Student: The target is DNA polymerase V from Enterobacterales, possibly just one domain: MPRRSDIPVAFDAAMKRDAAGRYTVTVRDFIHQLTAVNHHFSPSQANAWIRQYKISWRLYEEGEHGFNIYSRYNPN

The starting nanobody, numbered sequentially like the target, is: QVQLQESGGGLVQAGGSLRLSCAASGRTSSLSAMGWFRKAPGKEREFVAAIRLLLGRTYYADSVKGRFAFSRDNAKNTVYLQMNSLKPEDTAVYYCVAAVIGRRDLSLEEYYDYWGQGTQVTVSS

Computed backbone of the complex, before any changes:
Amino acid sequence: MPRRSDIPVAFDAAMKRDAAGRYTVTVRDFIHQLTAVNHHFSPSQANAWIRQYKISWRLYEEGEHGFNIYSRYNPN
Amino acid sequence: QVQLQESGGGLVQAGGSLRLSCAASGRTSSLSAMGWFRKAPGKEREFVAAIRLLLGRTYYADSVKGRFAFSRDNAKNTVYLQMNSLKPEDTAVYYCVAAVIGRRDLSLEEYYDYWGQGTQVTVSS
């Protein structure tokens, strides 16, 4: 049985730091990491989870079929 | 919190080339897309080209495809628009634009948060 505690771990595993130093997560990578821990999210479910639980992250780029990219908001 | 400065406009004969530059300063790490719009006398402002900054995908208006090309210098937060085979119809003020959120349709001017002051391009016959 997949555990709900694996979902944030999958999000963290999908996190990347780009050349500009910002932290990003693609919904595509998040879904891939979730599948590796037996969670099977659609893009809709992945986006909804990010919006609910990752409040310091914001939409960075809209992708086709909900394959969005999120970045970590830095207010300073 | 982002400032955009265009340069590279001028007068050129039809068939010629110009390269526009747009330097971004300020909180540029928040940007996801940059682009160009233009305003010609007697016409509505129109989309020219855009680039998504993370992966580099480019988009062009049909009227400029094959003649205009985007490039960028990541080290300097600068994008370039190479304009080749220029026509009198390309005469306009060209505005550099930037967006915090890269929406699905980058041709819509309301999705751009920052606008430069514009640079004049004049193509004589």

Tutor: All structures and binding effects here are computed, not measured.

Student: The first round puts asparagine in place of the binder's Ser32 (CDR1) and tyrosine in place of Leu54 (CDR2). Both touch target Tyr60, with Ser32 hydrogen-bonding to its backbone, and Leu54 also meets target Ile69. How does the interaction change?

Tutor: It is predicted to be greatly diminished, with no reliable docking. Both replacements are larger, so crowding is plausible.

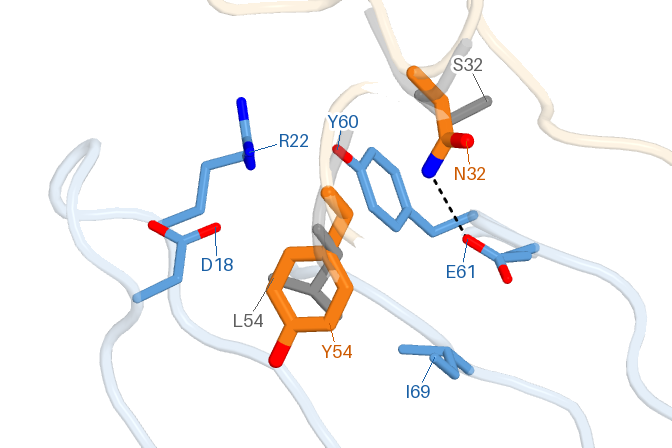
Asparagine at 32 and tyrosine at 54 near target Tyr60 and Ile69, with old side chains gray, new ones orange and target residues blue. Only one of the repeated predictions is pictured each time, with dashes for its possible hydrogen bonds; the discussion ignores those that don't recur across predictions.

Student: In CDR3, serine replaces Gly102, whose backbone bonds to target Tyr60 and Glu62, and leucine replaces Arg103, salt-bridged to Glu62. Does this hold on more tightly?

Tutor: Seemingly not; its predicted grip loosens drastically, and its placement is uncertain. Leucine cannot pair with an acid, though serine may share the blame.

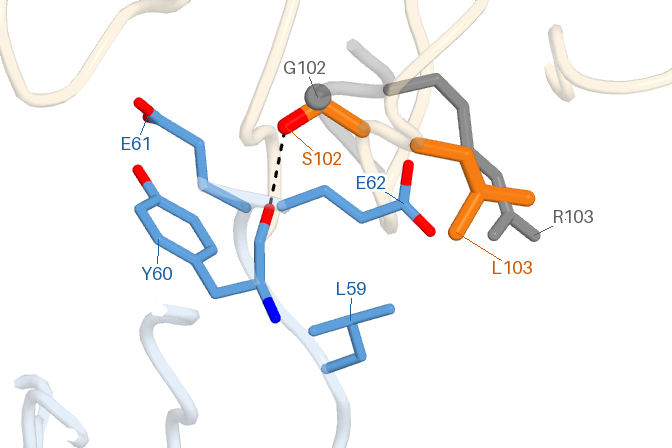
Serine at 102 and leucine at 103 beside target Tyr60, Glu61 and Glu62.

Student: How would you categorise leucine in place of Ser32, with phenylalanine in place of both Leu53 and Val100? Those two only graze target Tyr60, and Val100 also brushes target Arg58.

Tutor: Strongly affinity-reducing, by prediction. No convincing complex emerges, perhaps because three larger side chains cannot fit around Tyr60.

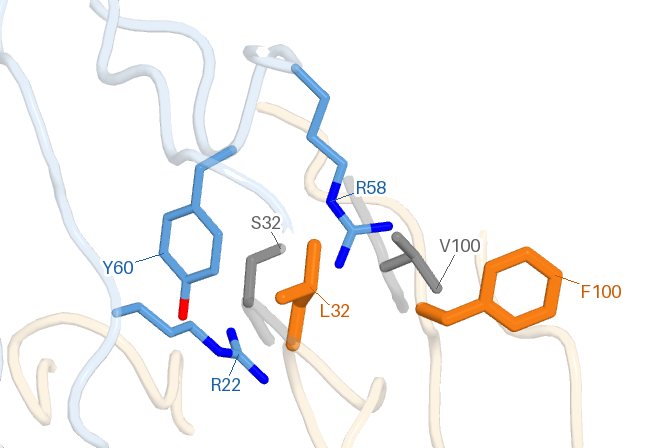
Leucine at 32 and phenylalanine at 100 with target Arg58 and Tyr60.

Student: What label suits tyrosine in place of Ser32 and isoleucine in place of Leu54, that pair touching target Tyr60?

Tutor: Severely detrimental in the model, which finds no dependable pose. The ring may be too big, or isoleucine's earlier branching may fit poorly.

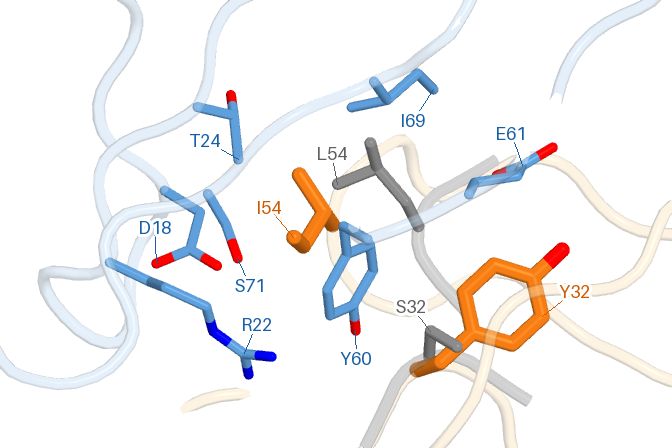
Tyrosine at 32 and isoleucine at 54 near target Tyr60 and Ile69.

Student: Is threonine in place of Ser32, with arginine in place of Leu31, bad news? Leu31's backbone bonds to target Tyr60.

Tutor: Yes, very bad for predicted binding, with no trustworthy pose. Even one extra methyl may crowd position 32, or the arginine may be repelled by target Arg58.

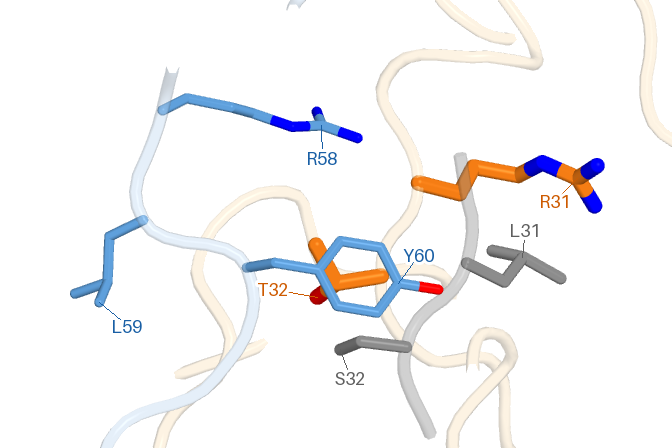
Arginine at 31 and threonine at 32 beside target Arg58, Leu59 and Tyr60.

Student: Phenylalanine replaces Ser29, whose backbone bonds to target Arg22. Leucine replaces Arg104, which lies along the target's Glu62–Gly63–Glu64 loop, its backbone bonded to Glu62. What happens to the interaction?

Tutor: It is predicted to be enhanced, and this becomes the running best. Phe29 keeps the bond and adds contact with target Ala20, Gly21 and Arg22, while Leu104 preserves arginine's contacts. Extra buried surface may explain the gain.

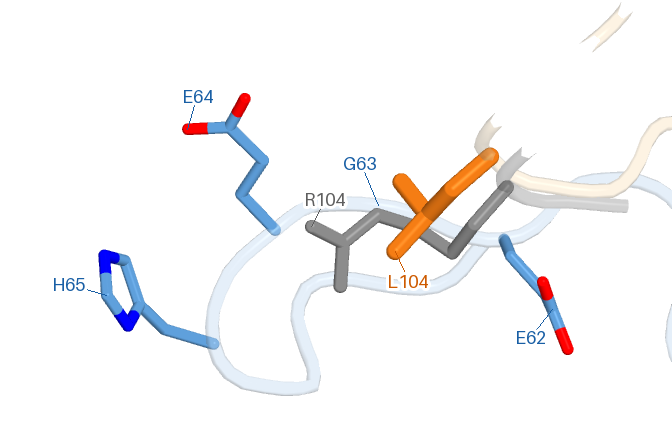
Leucine in place of Arg104 against target Glu62, Gly63 and Glu64.

Student: On that design, tryptophan replaces Arg52, now salt-bridged to target Glu61, and isoleucine replaces Leu54, which touches target Thr24, Tyr60 and Ile69. Is the hold tighter?

Tutor: Seemingly not; the modelled grip is far looser, with no settled pose. Tryptophan gives up the charge pair, and isoleucine may again be the wrong shape.

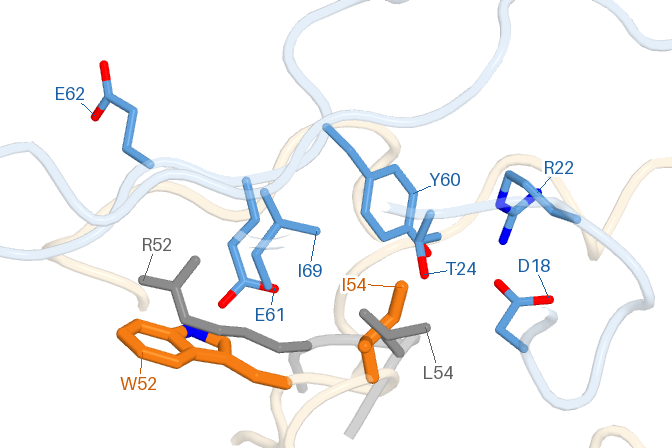
Tryptophan at 52 and isoleucine at 54 near target Thr24, Tyr60, Glu61 and Ile69.

Student: Alanine replaces Ser32, bonded to target Tyr60; valine replaces Ile101, resting on target Leu59; and alanine replaces Gly102, backbone-bonded to Tyr60 and Glu62. Which category?

Tutor: Affinity-enhancing, as computed, so all three carry forward. Ala32 loses its hydrogen bond but still touches Tyr60, Val101 keeps Leu59, and Ala102 keeps both bonds while reaching target Glu61. Binder Val100 gains a backbone bond to target Arg58, though Leu54 leaves Thr24. Small side chains may let the backbones sit closer.

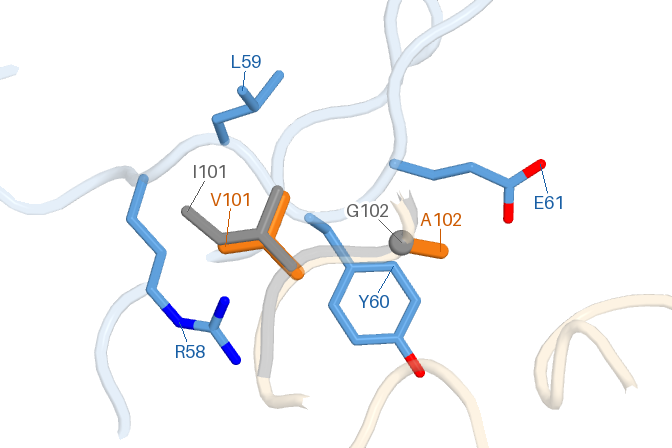
Valine at 101 and alanine at 102 along target Leu59, Tyr60 and Glu61.

Student: Your label for aspartate in place of Ala32 and glutamine in place of Leu54, both touching target Tyr60, plus phenylalanine in place of Leu104 on the target's Glu62 loop?

Tutor: Highly detrimental in prediction, with no credible docking. Burying polar groups against Tyr60 is probably costly, though the phenylalanine cannot be cleared.

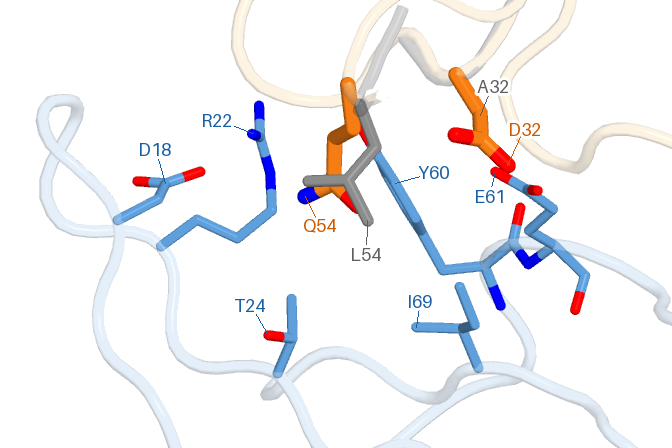
Aspartate at 32 and glutamine at 54, laid onto the earlier design's pose, near target Tyr60 and Ile69.

Student: Lysine replaces Arg52, the partner of target Glu61, and arginine replaces CDR3's Tyr111, which has no lasting target contact. Bad news?

Tutor: No, good news for predicted binding, and both join the running best. Lys52 keeps the salt bridge, Arg111 makes no stable contact, and Leu54 regains target Thr24. Added positive charge might suit the acidic loop, but the contacts leave the gain largely unexplained.

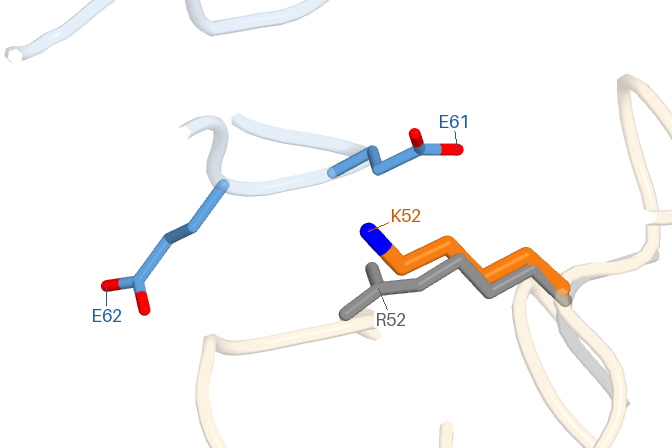
Lysine in place of Arg52 beside target Glu61 and Glu62.

Student: Isoleucine replaces both Leu54, against target Thr24, Tyr60 and Ile69, and Val101, against target Leu59. How does the interaction respond?

Tutor: It is greatly diminished in the model. Ile101 still touches Leu59, but Ile54 keeps only Tyr60. Since earlier running bests tolerated Ile101, the shape at 54 is the likelier cause.

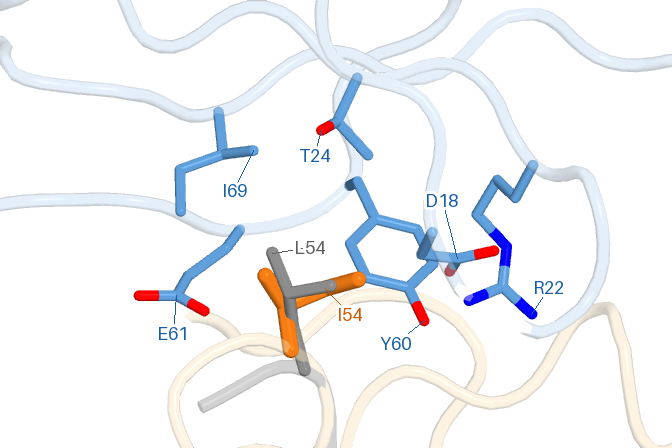
Isoleucine in place of Leu54 near target Thr24, Tyr60 and Ile69.

Student: Glycine replaces Leu55, which has no regular target contact, and arginine replaces Leu104, lying along target Glu62 to Glu64. A tighter hold?

Tutor: Seemingly not; the predicted grip loosens. Arg104 retains only Glu62, and Leu54 loses target Thr24. Leucine may cover the loop better, or glycine may make CDR2 floppier.

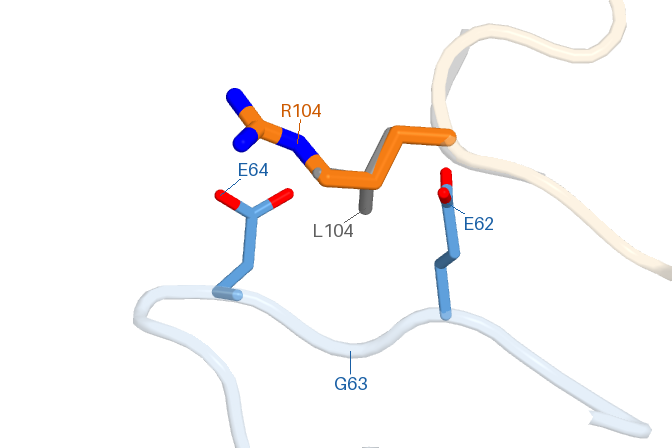
Arginine in place of Leu104 by target Glu62, Gly63 and Glu64.

Student: How do you categorise leucine in place of Ser30, backbone-bonded to target Arg58, with valine in place of Leu104 on that same loop?

Tutor: Affinity-reducing, the prediction says. Leu30 keeps the bond, but Val104 misses target Gly63 and Glu64, probably being too short. Leu54 again loses Thr24.

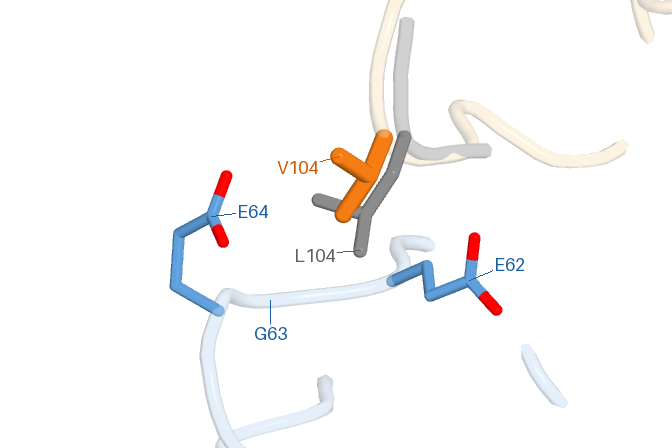
Valine in place of Leu104 beside target Glu62, Gly63 and Glu64.

Student: And a label for lysine in place of Val100, also backbone-bonded to target Arg58, with arginine in place of the loop-covering Leu104?

Tutor: Detrimental, as modelled. The bond survives, but Arg104 touches only Glu62, and Leu54 slips off Thr24. Thinner loop coverage may be responsible, or lysine's charge near Arg58.

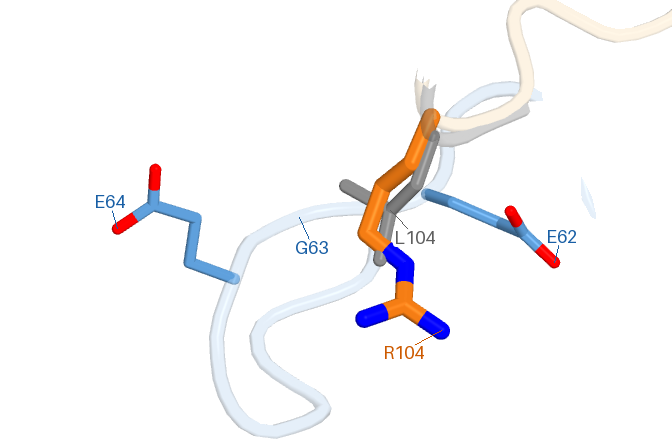
Arginine at 104 with target Glu62, Gly63 and Glu64.

Student: Is valine in place of Leu31, with isoleucine in place of Val100, bad news? Their backbones bond to target Tyr60 and Arg58, respectively.

Tutor: No, predicted binding is about the same, so the running best stands. Both bonds persist, presumably because they need no particular side chain. Leu54 loses Thr24 and Tyr60 without evident cost, so its contacts alone cannot explain outcomes.

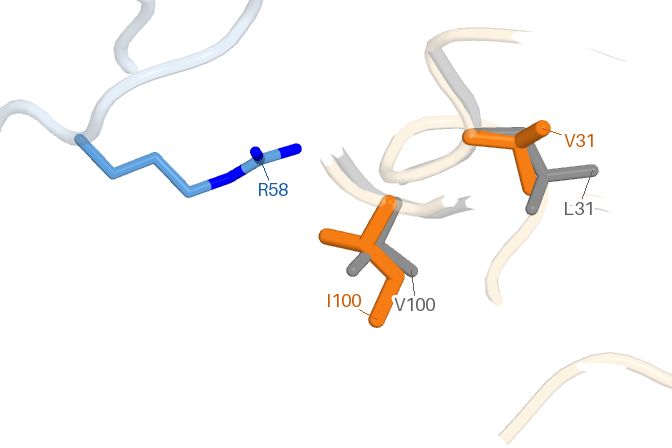
Valine at 31 and isoleucine at 100, shown with target Arg58.

Student: Serine replaces Ala32, against target Tyr60, and arginine replaces Leu104, along target Glu62 to Glu64. What becomes of the interaction?

Tutor: It is predicted to be diminished. Ser32 recovers its hydrogen bond, and Arg104 forms a salt bridge to Glu62 but misses Glu64. The new polar contacts may not repay the cost of shedding water.

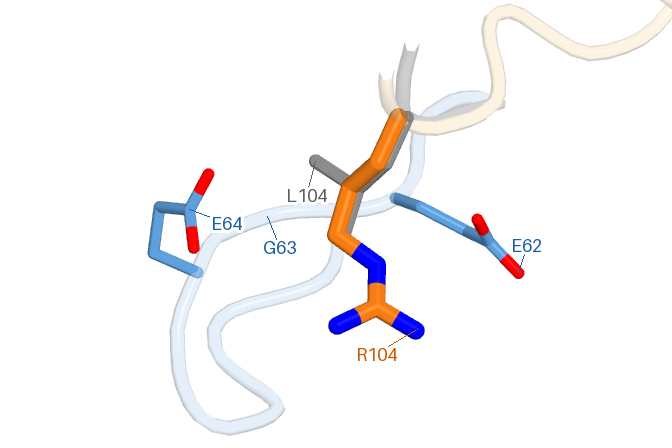
Arginine replacing Leu104 near target Glu62, Gly63 and Glu64.

Student: Tyrosine replaces Lys52, paired with target Glu61, and alanine replaces Leu54, touching target Thr24, Tyr60 and Ile69. Does it hold more tightly?

Tutor: Seemingly not; the computed grip weakens. Tyr52 touches Glu61 without a salt bridge, and Ala54 reaches only Tyr60. Either loss could account for it.

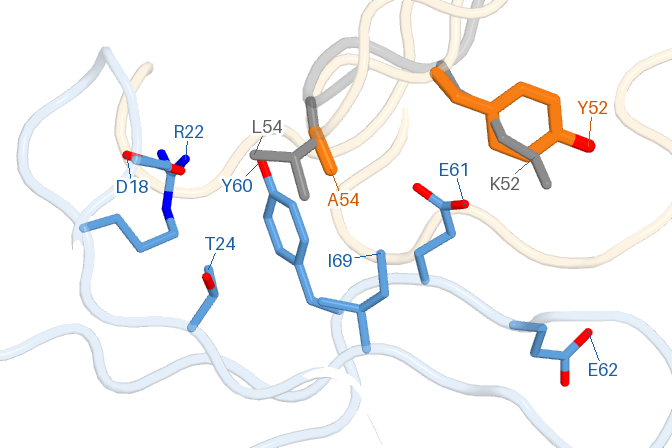
Tyrosine at 52 and alanine at 54 near target Thr24, Tyr60, Glu61 and Ile69.

Student: Which design comes out best overall?

Tutor: The one from round ten, carrying Phe29, Ala32, Lys52, Val101, Ala102, Leu104 and Arg111. It is confidently placed and predicted to bind far better than the start: QVQLQESGGGLVQAGGSLRLSCAASGRTFSLAAMGWFRKAPGKEREFVAAIKLLLGRTYYADSVKGRFAFSRDNAKNTVYLQMNSLKPEDTAVYYCVAAVVARLDLSLEERYDYWGQGTQVTVSS

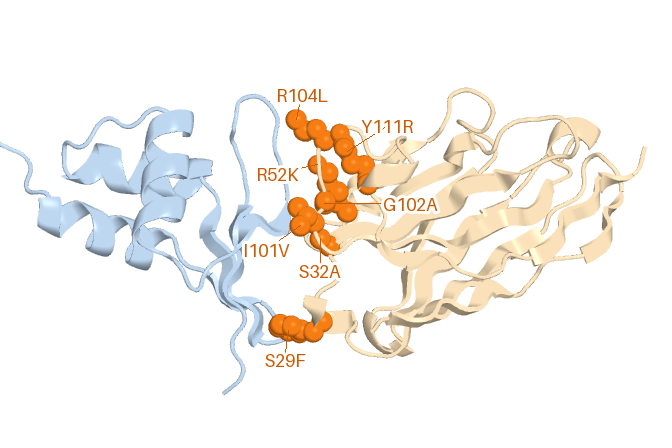
The final complex, target pale blue and binder pale orange, with side chains that differ from the start as orange spheres.

Student: What does this target want from a binder?

Tutor: The predictions favor backbone hydrogen bonds along target Arg58 to Glu62, made by binder positions 30, 31, 100, 102 and 104. They favor small residues at 32 and 102, alanine in the best design, and valine or isoleucine at 101 against target Leu59.

Around that core, they favor phenylalanine at 29 against target Ala20, Arg22 and Tyr73; leucine at 54 against Thr24, Tyr60 and Ile69; and leucine at 104 along Glu62 to Glu64. Positive side chains at 52 and 103 pair with target Glu61 and Glu62.

They disfavor anything larger than serine at 32, replacing Leu54, removing either salt bridge, or swapping Leu104 for arginine or valine. Every edit came with others, so each of these preferences is an inference.